The target is a DUF4258 domain-containing protein from Cystobacterineae.

Target sequence: MDVFFDVGPFRLTRHAKQRAVERGISLEVVRIVIRHGMPLRDERGDRYSVQGVRRPCCIPPGLWNKALGVVVPVDRYGDIPTLIRESGPKAGAGRG

Starting nanobody, numbered sequentially along its chain: QVQLQESGGGLVQAGGSLRLSCAGSGRTSGLDAMAWFRQAPGKEREFVSSIILGTGSTVYRDSVKGRFTIARDNAANAVYLQMNSLKPEDTAVYYCAAFDFDEQKSYWGQGTQVTVSS

Modelled complex:
Amino acid sequence: MDVFFDVGPFRLTRHAKQRAVERGISLEVVRIVIRHGMPLRDERGDRYSVQGVRRPCCIPPGLWNKALGVVVPVDRYGDIPTLIRESGPKAGAGRG
Amino acid sequence: QVQLQESGGGLVQAGGSLRLSCAGSGRTSGLDAMAWFRQAPGKEREFVSSIILGTGSTVYRDSVKGRFTIARDNAANAVYLQMNSLKPEDTAVYYCAAFDFDEQKSYWGQGTQVTVSS
């Protein structure tokens, strides 16, 4: 299992890397969420998610399904301080 | 493979504005994001703002939110940073960066100096 450190302009903190290992979240999945997701803004920063995003045709459904349950927060400094796995609805055909 | 050139830096009084530009050339079709970083003397390089090229989503460092705007030129692999209400704390060398997620590569410009007096 690979340990992941870089997602474009955002750095994963040590805590986030630990959470990736603990929660089985690959760097590939984190990159999908950042590349294709829409941030939801809150008081702590931006949270990237692909929930409600139509799956791009170039991404296999199995891989996309792994991304659907992942939230990638970006904090006030541009770091990814943790990685979150949520229980959520599986994306349907109309959601991507 | 990708070359970035910043421009638009200079000296400005506090409260003033500057627009930085970053033009990309070379193999730009695989880029996923572009961003601005800055570095003041004796300090670590810090994130300022980013844009995801596919979605247009943006992220800002908290200290520049509401004052700085990153935007892309839709016709080119170029971005700009509109900097308003500048403060002496914004003084730094500003670097443009571009990122290819799949190749895990970053490309960096040479930097442009921004100095905010008073």

All structures and binding effects described here come from computation, not experiment.

## Candidate 1: position 101

The edit p.Phe101Tyr adds a hydroxyl to a ring in the binder's CDR3 loop that lies against target Gly8, Arg31, Ile34 and Arg35. The candidate ranks higher than the starting design and becomes the baseline for further edits. Tyrosine keeps those contacts, reaches target Val7 and hydrogen-bonds to the Gly8 backbone, probably anchoring a ring that already fits.

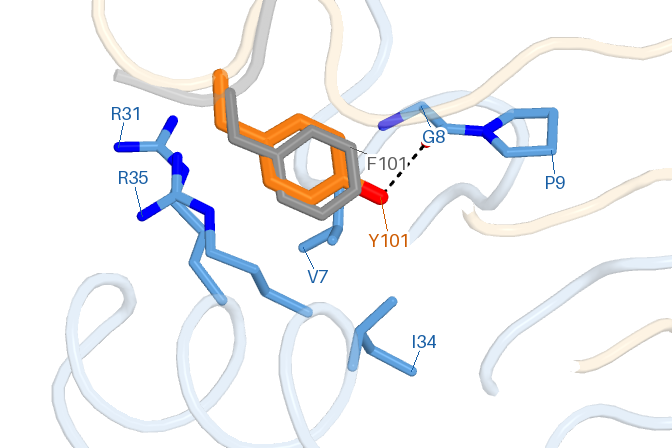
The edit p.Phe101Tyr, with the old side chain gray, the new one orange, and target residues including Gly8 and Arg35 blue. Dashes in these pictures mark polar contacts in a single prediction; the description keeps to bonds found in a majority of the models.

## Candidate 2: positions 57 and 59

In CDR2, p.Ser57Trp replaces a serine that touches target Pro39 and hydrogen-bonds to Tyr48, while p.Val59Ser replaces a valine against target Phe10, Asp46 and Tyr48. The modelled interaction gets stronger, and both edits join the baseline. Trp57 rests on target Met38 and Pro39, and Ser59 retains only Phe10. The broad indole may repay the lost contacts, though the edits' effects are not separated.

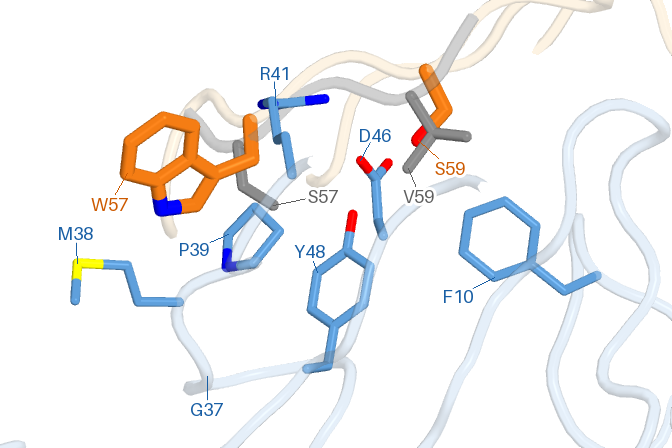
The edits p.Ser57Trp and p.Val59Ser near target Phe10, Met38, Pro39 and Tyr48.

## Candidate 3: positions 55 and 101

Here p.Thr55Tyr enlarges a residue touching target His36, and p.Tyr101Gln removes the ring beside target Gly8. The candidate ranks far lower and is dropped. No reliable binding pose emerges, so lost aromatic packing is only a possible cause.

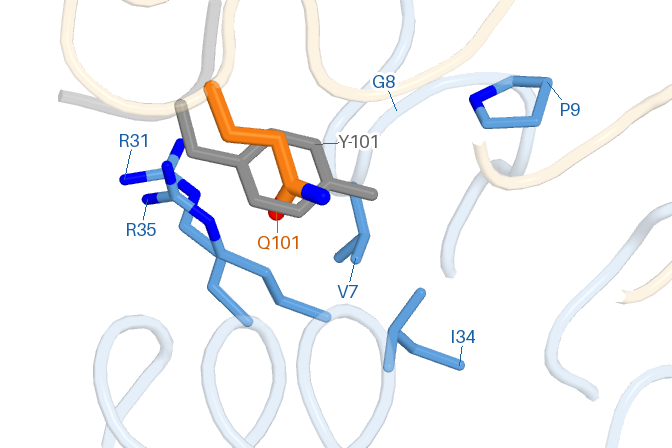
The edit p.Tyr101Gln with target Gly8, Arg31 and Arg35.

## Candidate 4: position 33

In CDR1, p.Ala33Tyr replaces a methyl group that just grazes target Gly8 and Pro9. This edit alone makes the modelled interaction much weaker. The binder cannot be placed with confidence; plausibly, there is no room here for a ring.

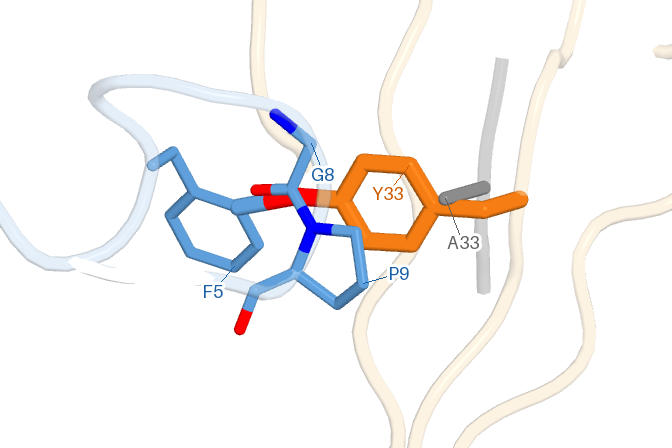
The edit p.Ala33Tyr beside target Phe5, Gly8 and Pro9.

## Candidate 5: positions 99, 101 and 106

The edits p.Phe99Leu, p.Tyr101His and p.Ser106Lys alter, respectively, a ring on target Phe5, Gly8 and Pro9, the tyrosine bonded to Gly8, and a serine bonded to the target's Val3 backbone. The result ranks far below the baseline. Leu99 loses target Pro9, His101 holds only Arg35, and Lys106 lies on Phe5 without the Val3 bond. Binder Ala35, Phe37 and Phe47 also leave Pro9, suggesting that packing around this proline loosens.

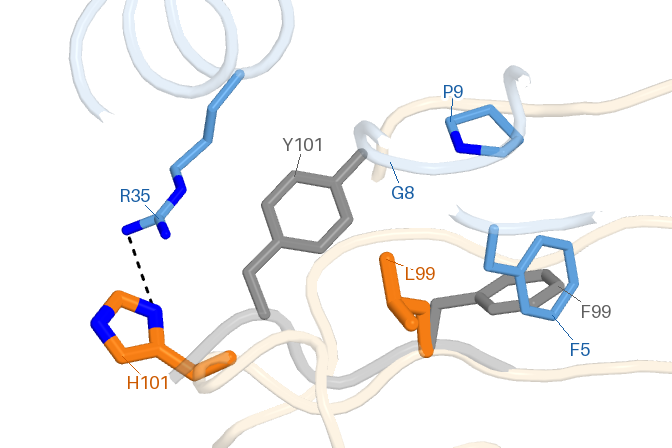
The edits p.Tyr101His and p.Phe99Leu near target Phe5, Pro9 and Arg35, with the old binder laid onto the new pose.

## Candidate 6: positions 32, 59 and 101

With p.Asp32Phe, p.Ser59Ala and p.Tyr101Arg, the binder changes its salt-bridge partner for target Arg35, a contact with Phe10 and the ring beside Gly8. The modelled interaction weakens greatly, and no dependable pose is found. Removing an acid and adding a base near target Arg31 and Arg35 may create repulsion.

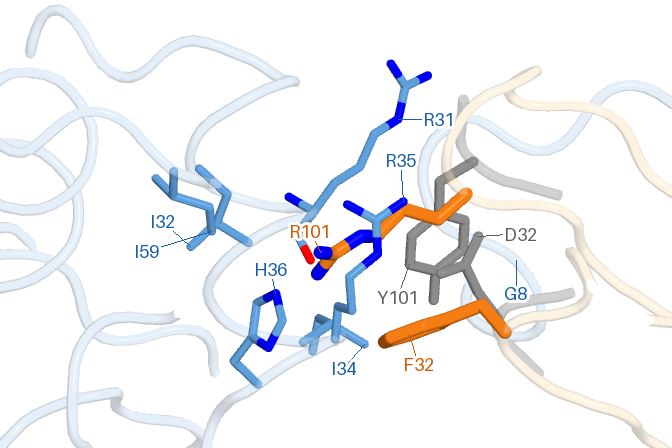
The edits p.Tyr101Arg and p.Asp32Phe, laid onto the earlier pose, near target Arg31, Ile34 and Arg35.

## Candidate 7: positions 57 and 101

The edits p.Trp57Ser and p.Tyr101Phe restore starting residues in place of the indole on target Met38 and Pro39 and the phenol bonded to Gly8. This candidate ranks much lower. Ser57 touches only Pro39, and Phe101 keeps the packing but lacks the hydrogen bond. Either loss could contribute, as could binder Lys65 now approaching the like-charged target Arg41.

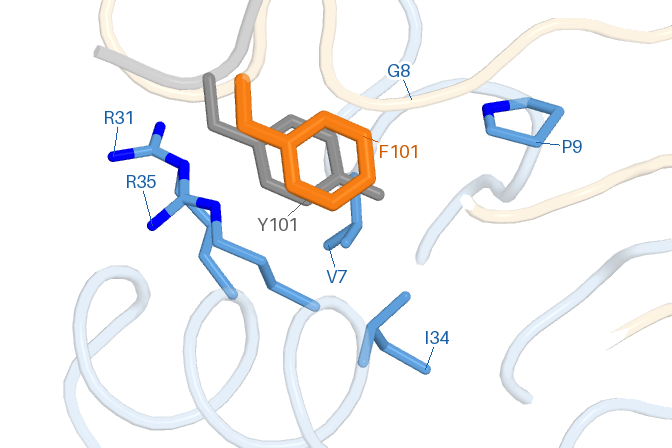
The edit p.Tyr101Phe among target Val7, Gly8, Ile34 and Arg35.

## Candidate 8: positions 50, 59 and 101

Charges arrive through p.Ser50Asp, p.Ser59Arg and p.Tyr101Arg, at sites touching target Pro9, Phe10 and the Gly8 region, respectively. The modelled interaction is far weaker. The pose is too uncertain to assign contacts, but burying charges against nonpolar groups is likely to be costly.

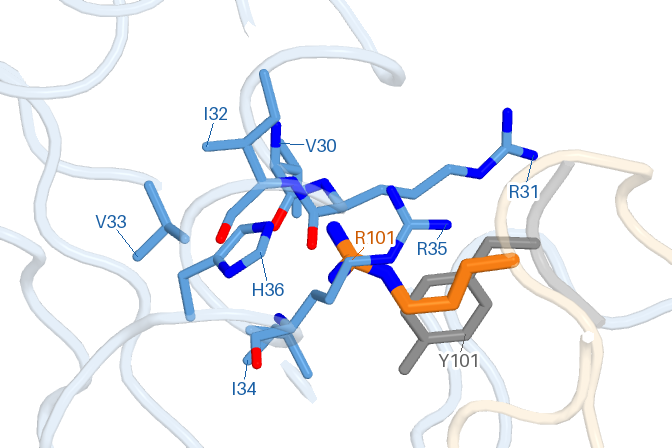
The edit p.Tyr101Arg, laid onto the earlier pose, beside target Arg31, Ile34 and Arg35.

## Candidate 9: position 106

The single edit p.Ser106Arg replaces the serine that hydrogen-bonds to the backbone of target Val3. It ranks far lower. Arginine lies against target Phe4 and Phe5 instead, while binder Tyr101 loses its bond to Gly8 and binder Ala35 and Phe47 leave Pro9. The long side chain seems to disturb the fit well beyond its own site.

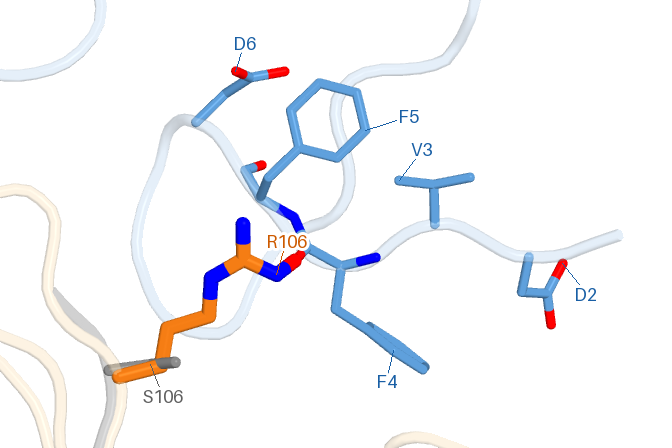
The edit p.Ser106Arg alongside target Val3, Phe4 and Phe5.

## Candidate 10: positions 101 and 106

The edits p.Tyr101Leu and p.Ser106Gly remove the hydroxyls bonded to the target backbone at Gly8 and Val3. The modelled interaction gets much weaker. In a shifted pose, Leu101 meets only target Arg31 and Ile34, and Gly106 has no lasting partner. The two hydroxyls may help hold CDR3 in register.

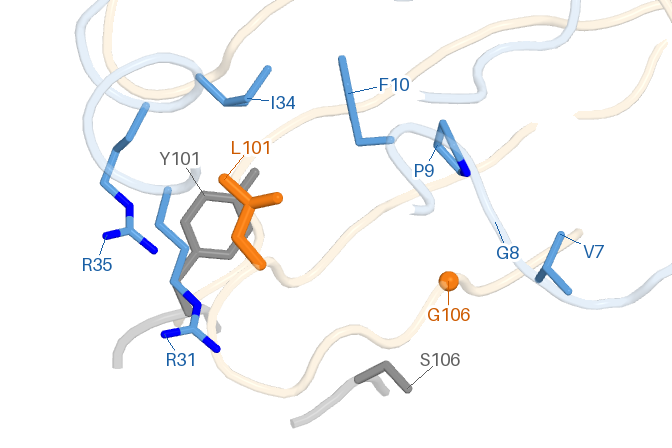
The edits p.Tyr101Leu and p.Ser106Gly, with target Gly8, Arg31 and Ile34.

## Candidate 11: positions 32 and 99

Here p.Asp32Leu removes an acid paired with target Arg35, and p.Phe99Pro removes the ring over target Phe5, Gly8 and Pro9. The pair ranks far beneath the baseline. The binder moves, putting Leu32 on target Ile34 and Arg35 and Pro99 on Pro9 and Phe10, while binder Asp62 loses its backbone bond to Arg76. The new packing apparently cannot replace the salt bridge and ring.

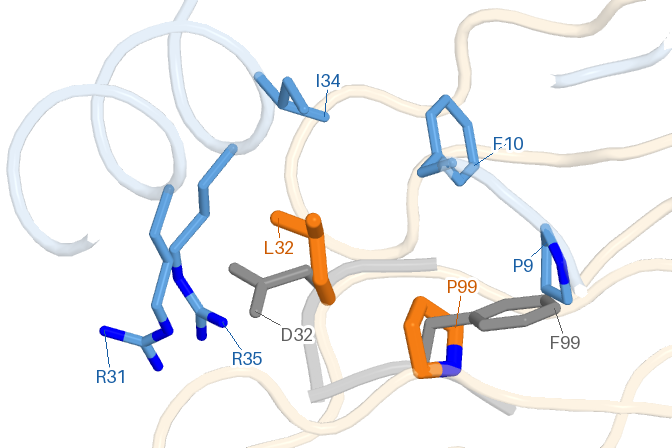
The edits p.Phe99Pro and p.Asp32Leu near target Pro9, Phe10 and Arg35, with the old binder laid onto the new pose.

## Candidate 12: positions 33 and 55

The edits p.Ala33Asn and p.Thr55Tyr enlarge the alanine skimming target Gly8 and Pro9 and the threonine on His36. A much weaker modelled interaction follows. Asn33 hydrogen-bonds to the target's Ile34 backbone and Tyr55 to His36, but the pose changes and binder Phe47 leaves Pro9 and Gly78. The added bulk may gain local bonds at the expense of overall fit.

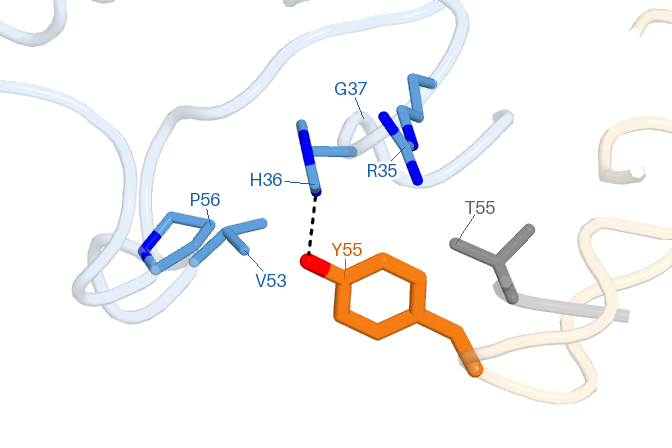
The edit p.Thr55Tyr near target Arg35, His36 and Gly37.

## Candidate 13: positions 52, 101 and 102

The edits p.Ile52Met, p.Tyr101Trp and p.Asp102Asn all affect neighbours of target Arg35: the first two lie against it, and the third forms a salt bridge. The candidate ranks lower, so the baseline stands. Met52 touches target Ile34 instead, Trp101 keeps the Gly8 bond and most of the packing, and Asn102 hydrogen-bonds to Arg35. The lost charge pairing may explain the decline, with the retained aromatic contact perhaps limiting it.

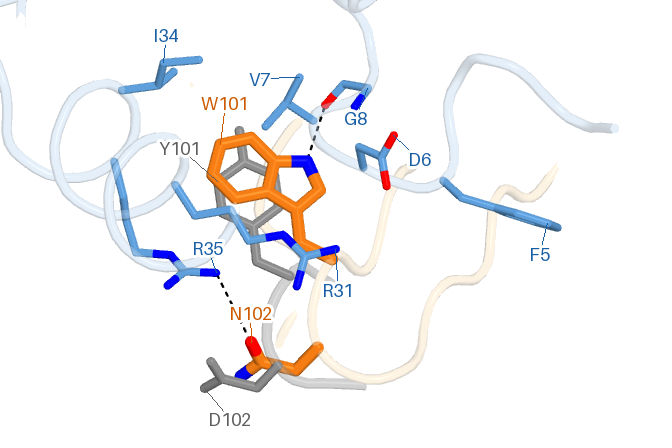
The edits p.Tyr101Trp and p.Asp102Asn with target Gly8, Arg31 and Arg35.

## Candidate 14: positions 32, 57 and 58

This candidate combines p.Asp32Glu, at the salt bridge to target Arg35, with p.Trp57Val, over target Met38 and Pro39, and p.Thr58Trp, where the binder backbone bonds to target Arg41. It ranks far lower. With no trustworthy pose, contacts cannot show which edit is responsible.

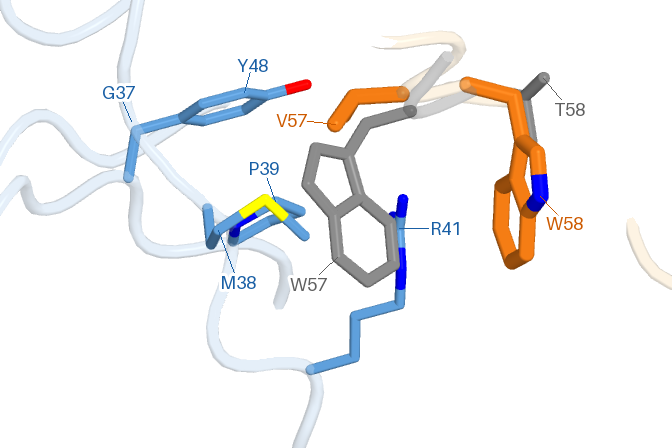
The edits p.Trp57Val and p.Thr58Trp near target Met38, Pro39 and Arg41.

## Candidate 15: positions 58, 103 and 104

The edits are p.Thr58Gln, p.Glu103Arg and p.Gln104Asp. Binder Thr58 bonds through its backbone to target Arg41, Glu103 has no persistent contact, and Gln104 only brushes target Arg31. The modelled interaction gets stronger, and all three enter the baseline.

Asp104 forms a salt bridge with Arg31, Gln58 keeps the backbone bond, and Arg103 remains unengaged. Binder Trp57 also trades target Met38 for Arg41. The new charge pair is the likeliest explanation, although it is not tested alone.

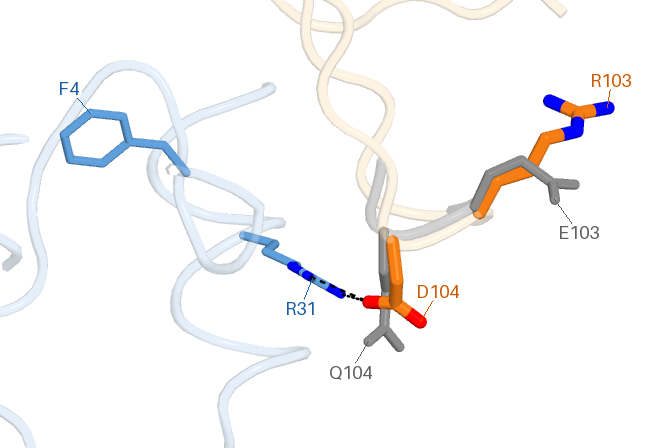
The edits p.Gln104Asp and p.Glu103Arg with target Phe4 and Arg31.

## Candidate 16: positions 57, 59 and 101

The edits p.Trp57Tyr, p.Ser59Gly and p.Tyr101Glu replace the indole now on target Pro39, Arg41, Asp46 and Tyr48, a serine lightly touching that area, and the ring beside Gly8. The candidate ranks far lower. Tyr57 keeps a hydrogen bond to target Asp46 but loses Arg41, and Gly59 makes no stable contact. Glu101 bonds to target Gly8 and pairs with Arg31, yet leaves Ile34 and Arg35, suggesting that polar bonds do not make up for lost packing.

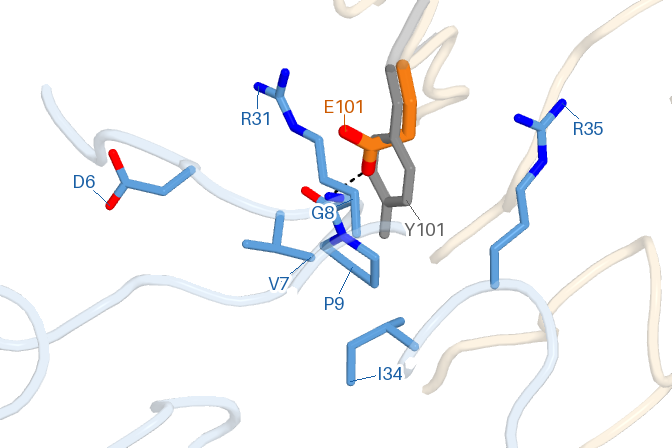
The edit p.Tyr101Glu among target Val7, Gly8 and Arg31.

## What the predictions favor

Candidate 15 is the best design and ranks far higher than the start. It carries p.Ser57Trp, p.Thr58Gln, p.Val59Ser, p.Phe101Tyr, p.Glu103Arg and p.Gln104Asp.

Final sequence: QVQLQESGGGLVQAGGSLRLSCAGSGRTSGLDAMAWFRQAPGKEREFVSSIILGTGWQSYRDSVKGRFTIARDNAANAVYLQMNSLKPEDTAVYYCAAFDYDRDKSYWGQGTQVTVSS

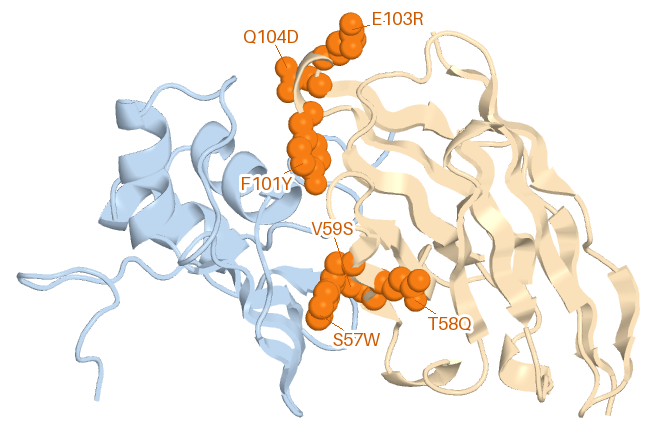
The final complex, with the target pale blue, the binder pale orange and side chains that differ from the start as orange spheres.

The predictions favor tyrosine at binder position 101, where it packs against the target helix and bonds to the Gly8 backbone. They also favor acids at 32, 102 and 104 facing target Arg35 and Arg31, tryptophan at 57 over Pro39, and phenylalanine at 99 over Gly8 and Pro9, although these preferences rest on combined edits. Binder Phe37 and Phe47 complete the modelled packing around Pro9, and Asp62 holds target Arg76; none of these framework residues is varied.

Small residues are preferred at binder positions 33 and 106: alanine where space appears tight, and serine where it can bond to the target backbone. The changes to avoid are added bulk at those two sites, charged or nonaromatic residues at 101, and edits that gain a local contact while pulling the binder off target Pro9.